Antibody variants against an actinomycete carrier domain-containing protein

The target is a carrier domain-containing protein from Actinomycetes, and the sequence here may be just one domain of it. Its site combines helical surface with an adjoining loop, mixing small nonpolar residues with charged ones.

Target sequence: MVEQRVRAVIAAVFGIAPGELPERASPETVAGWSSLRQVRIMLALEQEFGVEIDPNLIPALTSDGAMTAFVADLVAENAA

Starting antibody Fv, heavy and light variable domains: VH: EVTLKESGPALVKPTQTLTLTCTFSGFSLDTDDVAVGWIRQPPGKALEWLANIQDEDNKLYNPSLKNRLTISKDTSKNQVVLTMTNMDPVDTATYYCARLAIVGFDVWGQGTMVTVSS VL: DIQMTQSPSSLSASVGDRVTITCLASEDIDNVLAWYQQKPGKAPKLLIYAASTLQSGVPSRFSGSGSGTDYTLTISSLQPEDFATYYCQQWYKTPLTFGGGTKVEIK

Here is the predicted structure of the unmutated complex.
């Protein structure tokens, strides 16, 4: 569920369908993964999950796997 | 408030090119992570997706219609334009534009009926 | 292409009935599925996205379930305003495809 929604956010920023993302979505696998798009992904994740993400963490969250793990922790904390 | 509105001719002759304009407000294709898409519905029939645009490098077309469709945007006017060549009576339908967000097509225009007839 | 097979194509029901509509994808679509309601002469309205999440403002009598290839829309107690045509739609892969629709009519 979190992974699926994270991949949907990434796909939306790149204007492609979620199933057309590579299995691991990262700057190494997705063309046009710029600093601007990285920031747009993070802002869209905040909106999708209703969370605030520390801007200092943006450089470290550079794959769908890393983003999923991070967001899953935030969502779990809010559910408590 | 997010709105979209379709405009274009109500009647087109066979073989002519259809040009439809979607005028939208309340969001930006440049800064938001959304697209504008076109969907058509022949009378009494199911919905058929035609095309999406997020920007000039991010266009998607229905492959069954790809050689007939061109989608473009004019961000300064908040408009998306669809052209469809070589119209045929089977293309008679209501044409909708809609915003494609991460959740799906969340806001739709009212639709415009296009009849293709001699 | 991912084909979406909706069933039934139509059904008749009374106010208060529980209604179930199914959507079968020709391949796994990873819950990237939306349900739309369309009333005559109107544009479709998004009801459910991500297979099971209600869009804002949609009554809680609507619910979505399923995974993989098999998805279901349920209306727990049908209301007069729910007589409409319902469409499923995947956007997991291009082309984006809709089901054939299910018309819900007054019995």
């Amino acid at each position: 569920m979190v992974e699926q929604r994270v991949r949907a956010v990434i796909a939306a920023v790149f204007g492609i369908a979620p199933g057309e993302l590579p299995e691991r979505a990262s700057p190494e696998t997705v063309a046009g993964w710029s600093s601007l798009r990285q920031v747009r992904i993070m802002l869209a994740l905040e909106q999708e999950f209703g969370v605030e993400i520390d801007p200092n963490l943006i450089p470290a969250l550079t794959s769908d796997g890393a983003m999923t793990a991070f967001v899953a922790d935030l969502v779990a904390e809010n559910a408590a | 408030e997010v709105t979209l509105k379709e405009s274009g001719p109500a009647l087109v002759k066979p073989t002519q090119t259809l040009t439809l304009t979607c005028t939208f407000s309340g969001f930006s294709l440049d800064t938001d992570d959304v697209a504008v898409g076109w969907i058509r519905q022949p009378p009494g029939k199911a919905l058929e997706w035609l095309a999406n645009i997020q920007d000039e490098d991010n266009k998607l077309y229905n492959p069954s219609l790809k050689n007939r469709l061109t989608i473009s945007k004019d961000t300064s006017k908040n408009q998306v334009v669809l052209t469809m060549t070589n119209m045929d009576p089977v293309d008679t339908a209501t044409y909708y534009c809609a915003r494609l967000a991460i959740v799906g097509f969340d806001v739709w225009g009212q639709g415009t009926m296009v009849t293709v007839s001699s | 292409d991912i084909q979406m097979t909706q069933s039934p194509s139509s059904l008749s029901a009374s106010v208060g009935d529980r209604v179930t509509i199914t959507c079968l994808a020709s391949e796994d679509i990873d819950n990237v599925l939306a349900w739309y309601q369309q009333k005559p002469g109107k544009a479709p309205k998004l009801l459910i996205y991500a297979a099971s999440t209600l869009q804002s403002g949609v009554p809680s009598r609507f619910s979505g379930s399923g995974s993989g290839t098999d998805y279901t829309l349920t209306i727990s107690s049908l209301q007069p305003e729910d007589f409409a045509t319902y469409y499923c739609q995947q956007w997991y892969k291009t082309p984006l495809t809709f089901g054939g629709g299910t018309k819900v009519e007054i019995k």

All structures and outcomes here are computed, so each verdict reflects a predicted interface and no measured affinity. Numbering runs sequentially along each chain, and antibody residues are marked heavy or light.

In the starting model, heavy D33 forms a salt bridge with target R40, heavy I102 rests on target A8 and V9, and light CDR3 lies along target P18, G19 and E20. Each variant is made from the best design so far, called the template, and compared with it.

What does light T94M do in CDR3?

Prediction: The variant is predicted to bind more weakly. Threonine lies against target E20 and hydrogen bonds to it through both backbone and side chain. Methionine has no hydroxyl, which may explain the loss, although the variant cannot be placed reliably on the target.

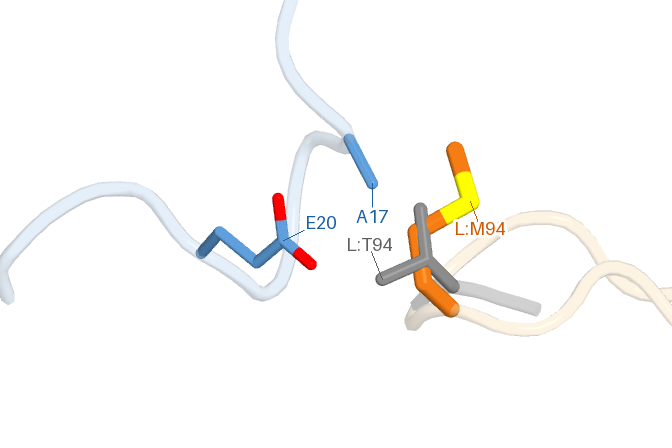
Light T94M is shown with target A17 and E20, the old side chain in gray, the new one in orange and target residues in blue. Only one of the repeated predictions is pictured each time, with dashes for its possible hydrogen bonds; the discussion ignores those that don't recur across predictions.

How does the pair light D30R/W91Y fare?

Prediction: It is computed to be unfavorable. In the template, the backbone of light D30 hydrogen bonds to target Q4, and light W91 covers target P18. One edit reverses a charge and the other shrinks a ring, but the resulting pose is uncertain and neither can be singled out.

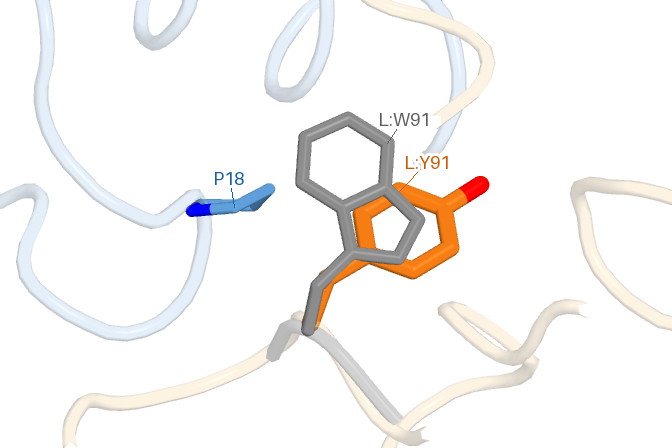
Light W91Y is shown beside target P18.

What about heavy D33W/light Y92N?

Prediction: Predicted binding is weaker. Heavy D33 touches target V13 and pairs with target R40, while light Y92 lies over target P18 and G19. Removing either the charge or the tyrosine ring could be costly, and there is no dependable model to separate them.

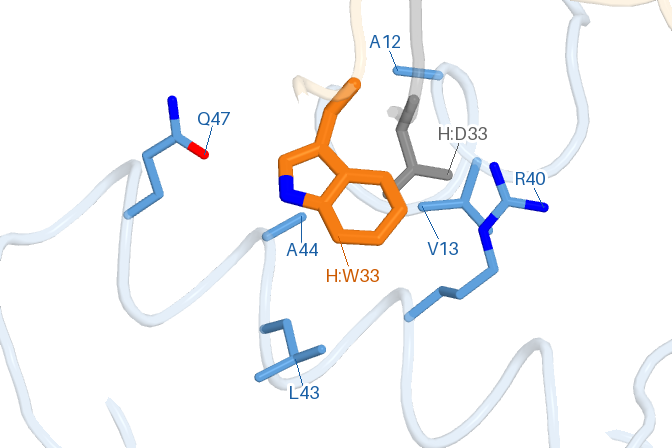
Heavy D33W appears with target residues including V13 and R40.

Suppose the only edit is light D30Y, in CDR1. What follows?

Prediction: The variant is inferior by the score. The template's hydrogen bond to target Q4 uses backbone atoms that tyrosine also has. With the new pose unresolved, the contacts do not explain the decline.

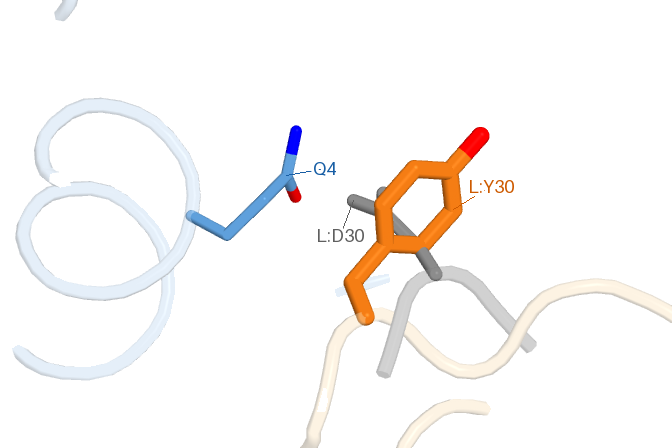
Light D30Y is drawn with target Q4.

And one position along, light N31D?

Prediction: Predicted binding is essentially unchanged, and the template stays. Asparagine and aspartate both only graze target Q4, so the added charge probably has little to act on.

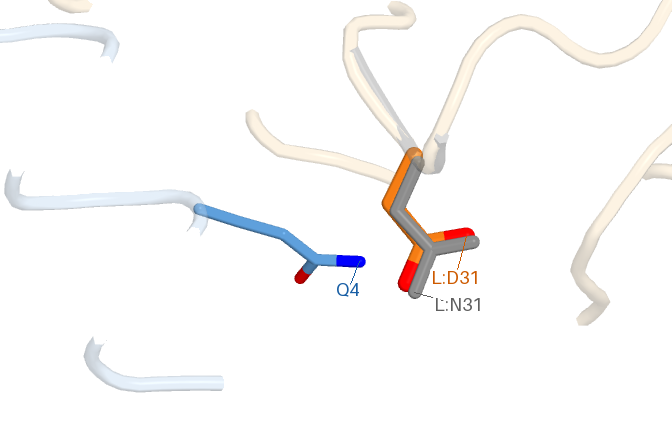
Light N31D is shown near target Q4.

What happens with heavy A35Q/V103D, in CDR1 and CDR3?

Prediction: The variant is predicted to bind far more tightly and becomes the template, carrying both edits forward. Neither original residue makes a lasting contact. Now heavy D103 forms a salt bridge with target R5, and heavy Q35 just reaches target G15 and I16. Light A50 also settles against target R5 and light W91 against target A17, while heavy Q54 loses its hydrogen bond to the target G15 backbone. Giving the arginine an acidic partner is a plausible source of the gain, but neither edit is tested alone.

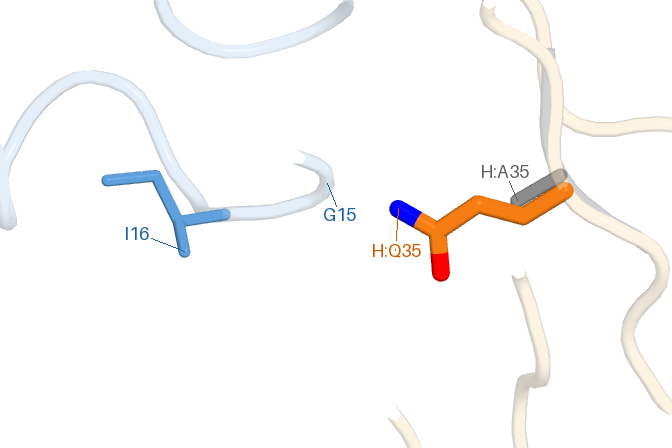
Heavy A35Q is shown with target G15 and I16.

How does this template respond to light Y92I?

Prediction: Predicted binding is much weaker. Isoleucine keeps the backbone-to-backbone hydrogen bond and the packing at target G19, but no longer covers target P18, and neighboring light K93 loses its contact with target G19. A flat ring may fit this proline-glycine surface better than a branched side chain does.

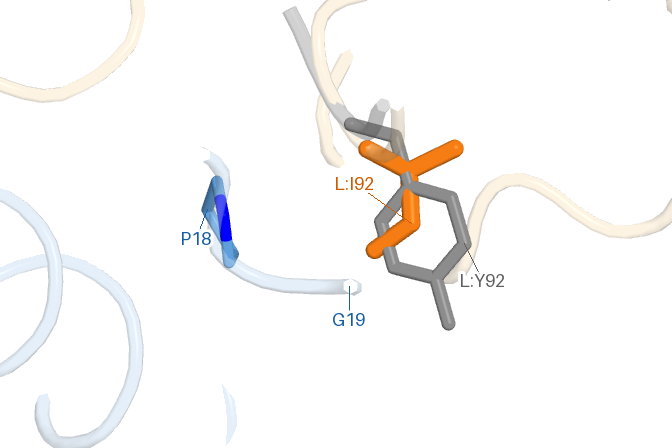
Light Y92I appears with target P18 and G19.

What comes of reversing a charge with heavy D33R?

Prediction: The edit is computed to be strongly unfavorable. It replaces the acidic partner of target R40 with another arginine. No reliable pose emerges, but trading attraction for repulsion is a reasonable explanation, and the earlier tryptophan variant also lacks this acid.

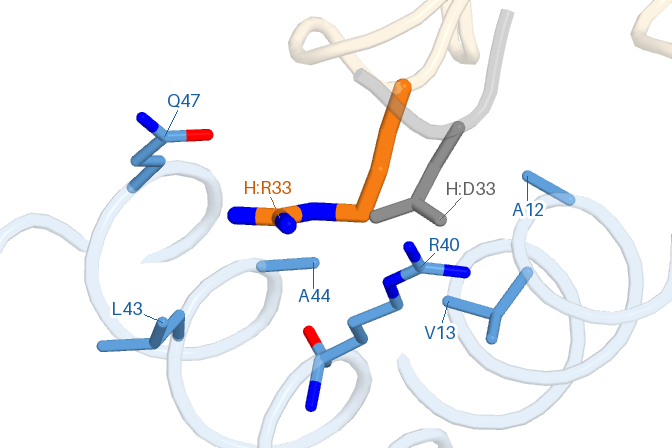
Heavy D33R is drawn among target A12, V13, R40, L43, A44 and Q47.

And a reversal in the other direction, light K93D?

Prediction: This variant is predicted to bind more weakly. Lysine rests on target G19, whereas aspartate brings a negative charge close to target E20. Light T94 also loses its backbone hydrogen bond to that glutamate, suggesting that repulsion unsettles the adjacent contact.

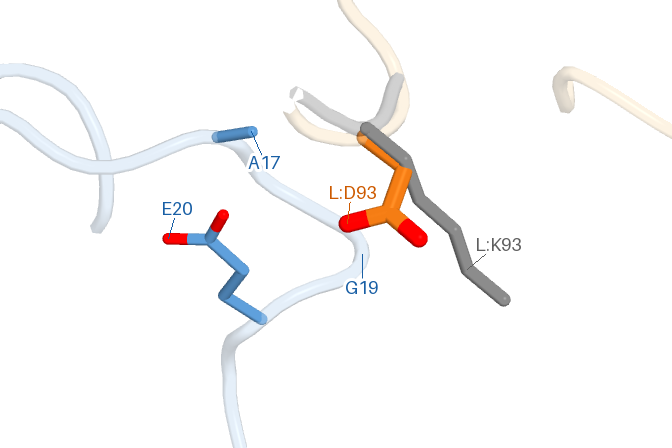
Light K93D is shown with target A17, G19 and E20.

Where does heavy I102R/light D30Y stand?

Prediction: It is inferior to the template by the score. Heavy I102 lies against target V9, while the arginine instead touches target A8 and forms a salt bridge with target E48. Light Y30 meets target Q4 more fully than the aspartate does, but light A50 parts from target R5. The new contacts apparently fail to repay what is lost. Since light D30Y is unfavorable alone on the starting design, the arginine cannot simply take the blame.

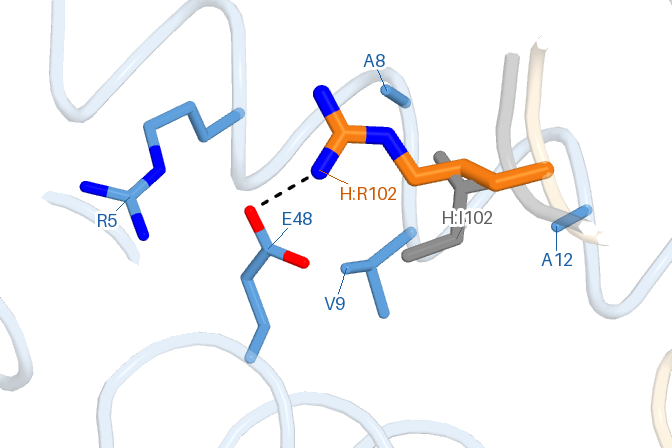
Heavy I102R appears with target R5, A8, V9, A12 and E48.

What is the effect of heavy I102Q/light S52F?

Prediction: Predicted binding is far weaker. Glutamine trades the packing on target V9 for a hydrogen bond to target E48, and light position 52 only brushes target M1 with either side chain. Heavy Q54 loses its bond to the target A12 backbone, and light A50 its contact with target R5. A polar group may suit this nonpolar patch poorly, though the two edits are not separated.

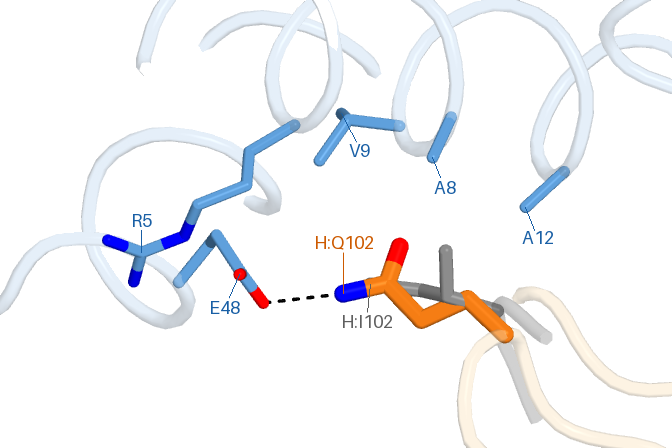
Heavy I102Q is shown with target residues including V9 and E48.

How about heavy D32L/light Y92R?

Prediction: The pair is computed to be highly unfavorable. Heavy D32 is only marginally in touch with target R40, whereas light Y92 sits on target P18 and G19. That makes the lost tyrosine the likelier cause, but the variant has no trustworthy pose to confirm it.

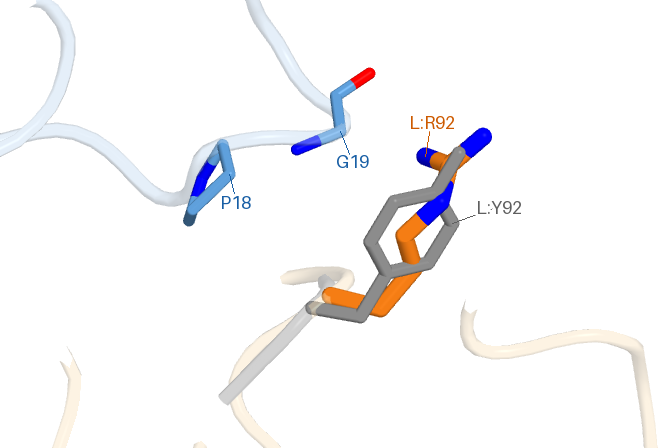
Light Y92R is drawn beside target P18 and G19.

What does heavy Q54N/light K93D bring?

Prediction: The variant is far inferior by the score. The shorter asparagine gives up the hydrogen bond to the target A12 backbone and merely skims target V13, F14 and G15. Light D93 again approaches target E20, and light T94 again loses its backbone bond there. Salt bridges appear from heavy D55 to target R40 and from heavy E56 to target R37 and R40, yet they seem unable to compensate.

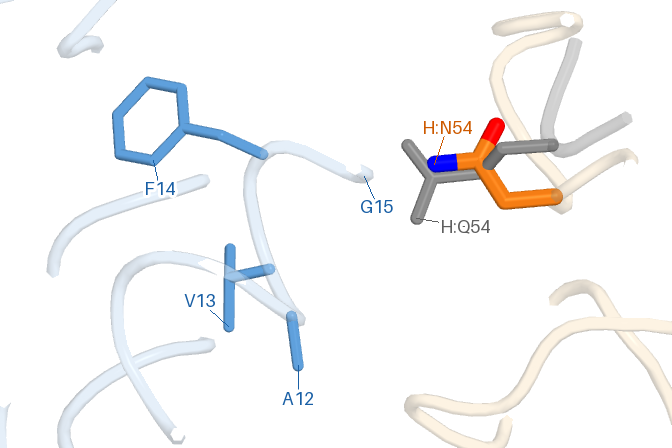
Heavy Q54N is shown with target A12, V13, F14 and G15.

What if the same CDR2 position takes leucine, as heavy Q54L?

Prediction: Predicted binding is stronger, and the edit joins the template. Leucine cannot make the hydrogen bond to target A12, but it nestles against target F14 and G15. Elsewhere, heavy D55 pairs with target R37, the light D30 backbone regains its bond to target Q4, and heavy D33 loses contact with target V13. Nonpolar packing appears to be worth more here than an amide of either length.

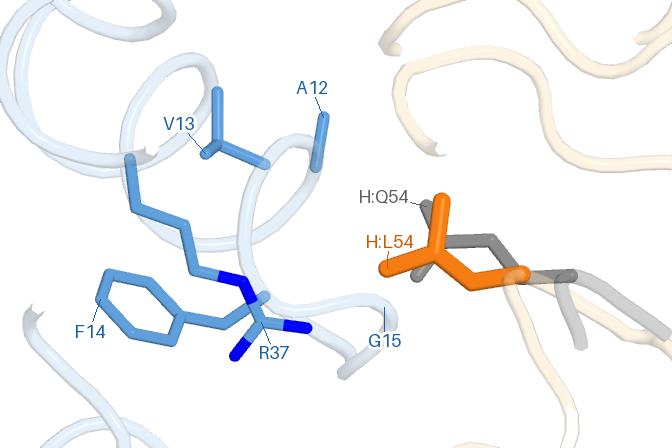
Heavy Q54L appears with target residues including A12, F14, G15 and R37.

How does light Y92R behave on its own?

Prediction: It is predicted to bind much more weakly. Like isoleucine, arginine keeps the backbone bond and packing at target G19 but misses target P18. The salt bridge from heavy D103 to target R5 disappears, as do the contacts of light D30 with target Q4 and light K93 with target G19. Heavy I102 gains target V9 and light Y49 engages target E48, so the interface seems to shift. The tyrosine may help seat the antibody as a whole.

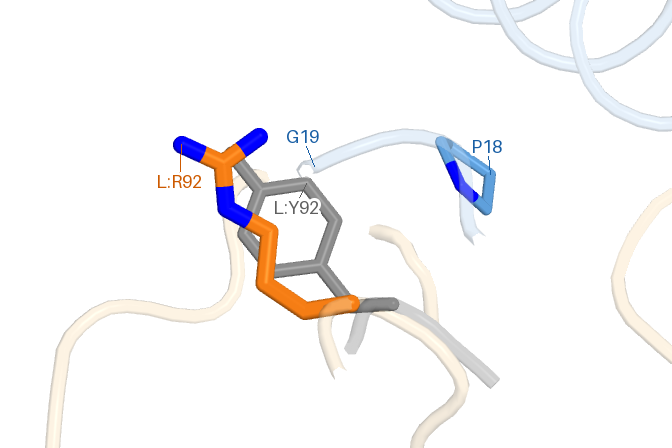
Light Y92R is shown with target P18 and G19.

What does heavy D32Y do in CDR1?

Prediction: The edit is computed to be about neutral and is not kept. Aspartate scarcely reaches target R40, and tyrosine finds no stable partner. Light Y92 loses its packing on target P18 here without evident cost, so that contact alone probably does not explain the value of its ring.

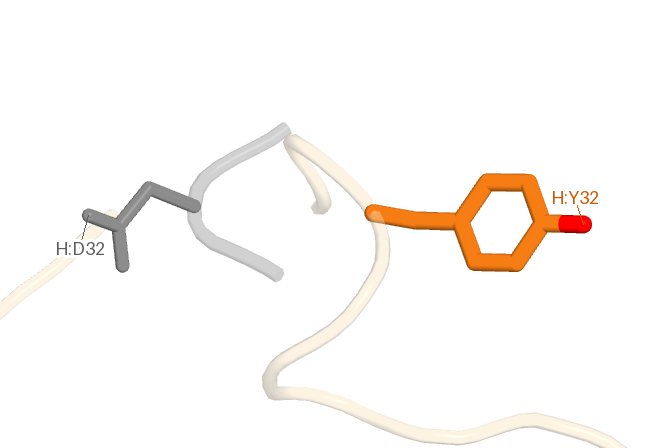
Heavy D32Y is shown with the old binder laid onto the new pose and no target residue near enough to draw.

And heavy I102T, in CDR3?

Prediction: Predicted binding is weaker. Both side chains touch target A8, and light W91 even gains a contact with target I16, so the contacts give no clear reason. Threonine is smaller and more polar, and a preference for nonpolar bulk would also fit the arginine and glutamine variants.

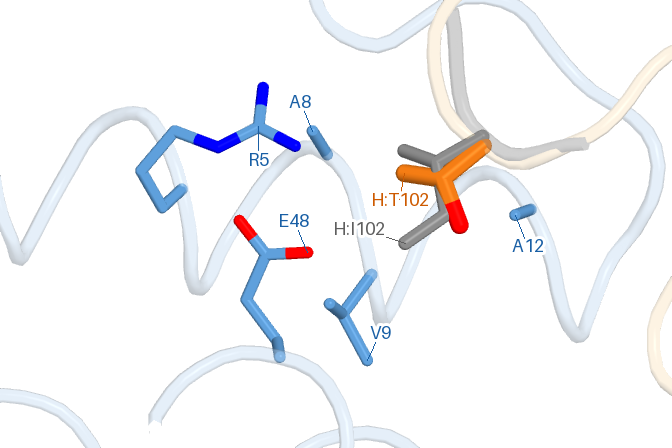
Heavy I102T is drawn with target R5, A8, V9, A12 and E48.

What comes of adding a methyl group with heavy G104A?

Prediction: The variant is superior by the score and becomes the template. Neither glycine nor alanine holds a contact with the target, but nearby heavy I102 now reaches target V9 and A12. Light D30 loses its backbone bond to target Q4, and light Y92 its contact with target P18. The benefit is probably indirect, with alanine perhaps restricting the loop to a shape that presents the isoleucine to the helix.

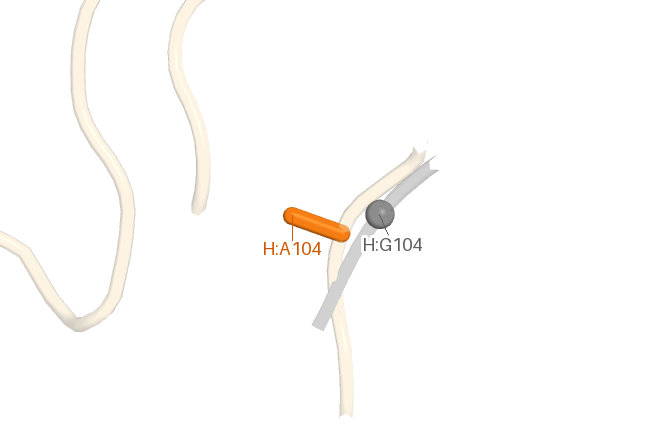
Heavy G104A is shown with no target residue close enough to draw.

The best design overall carries heavy A35Q/Q54L/V103D/G104A and an unchanged light chain. It is predicted to bind far more tightly than the start, and its interface is modelled with confidence.

Final sequences: VH: EVTLKESGPALVKPTQTLTLTCTFSGFSLDTDDVQVGWIRQPPGKALEWLANILDEDNKLYNPSLKNRLTISKDTSKNQVVLTMTNMDPVDTATYYCARLAIDAFDVWGQGTMVTVSS VL: DIQMTQSPSSLSASVGDRVTITCLASEDIDNVLAWYQQKPGKAPKLLIYAASTLQSGVPSRFSGSGSGTDYTLTISSLQPEDFATYYCQQWYKTPLTFGGGTKVEIK

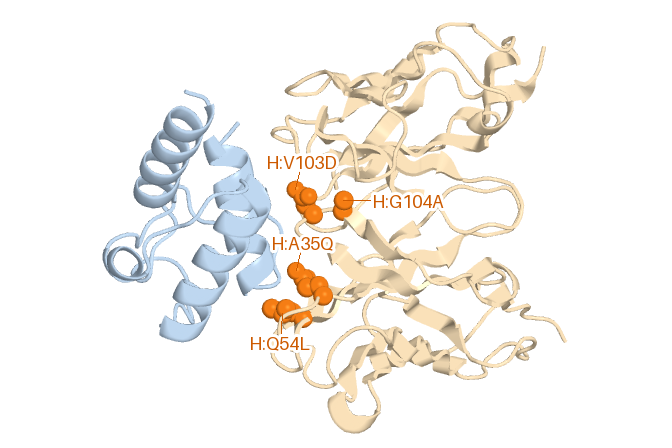
The whole final complex is shown with the target in pale blue, the binder in pale orange and side chains that differ from the start as orange spheres.

What, then, does this target want from a binder? The predictions favor acids facing its arginines: heavy D33 beside target R40, and heavy D103 paired with target R5. The latter is supported only together with heavy Q35, which hydrogen bonds to the target A12 backbone in the final model. They also favor aliphatic side chains on its nonpolar patches, with heavy L54 on target F14 and G15, and heavy I102 on target A8, V9 and A12, apparently helped by heavy A104. Along target A17 to E20, they favor keeping light CDR3 intact, with aromatic Y92, K93, the hydroxyl of T94 and, less directly tested, W91.

The predictions argue against a positive charge at heavy 33, an acid at light 93 near target E20, polar replacements at heavy 102 and removal of the ring at light 92. They also caution against accepting a new salt bridge or hydrogen bond at the expense of existing packing.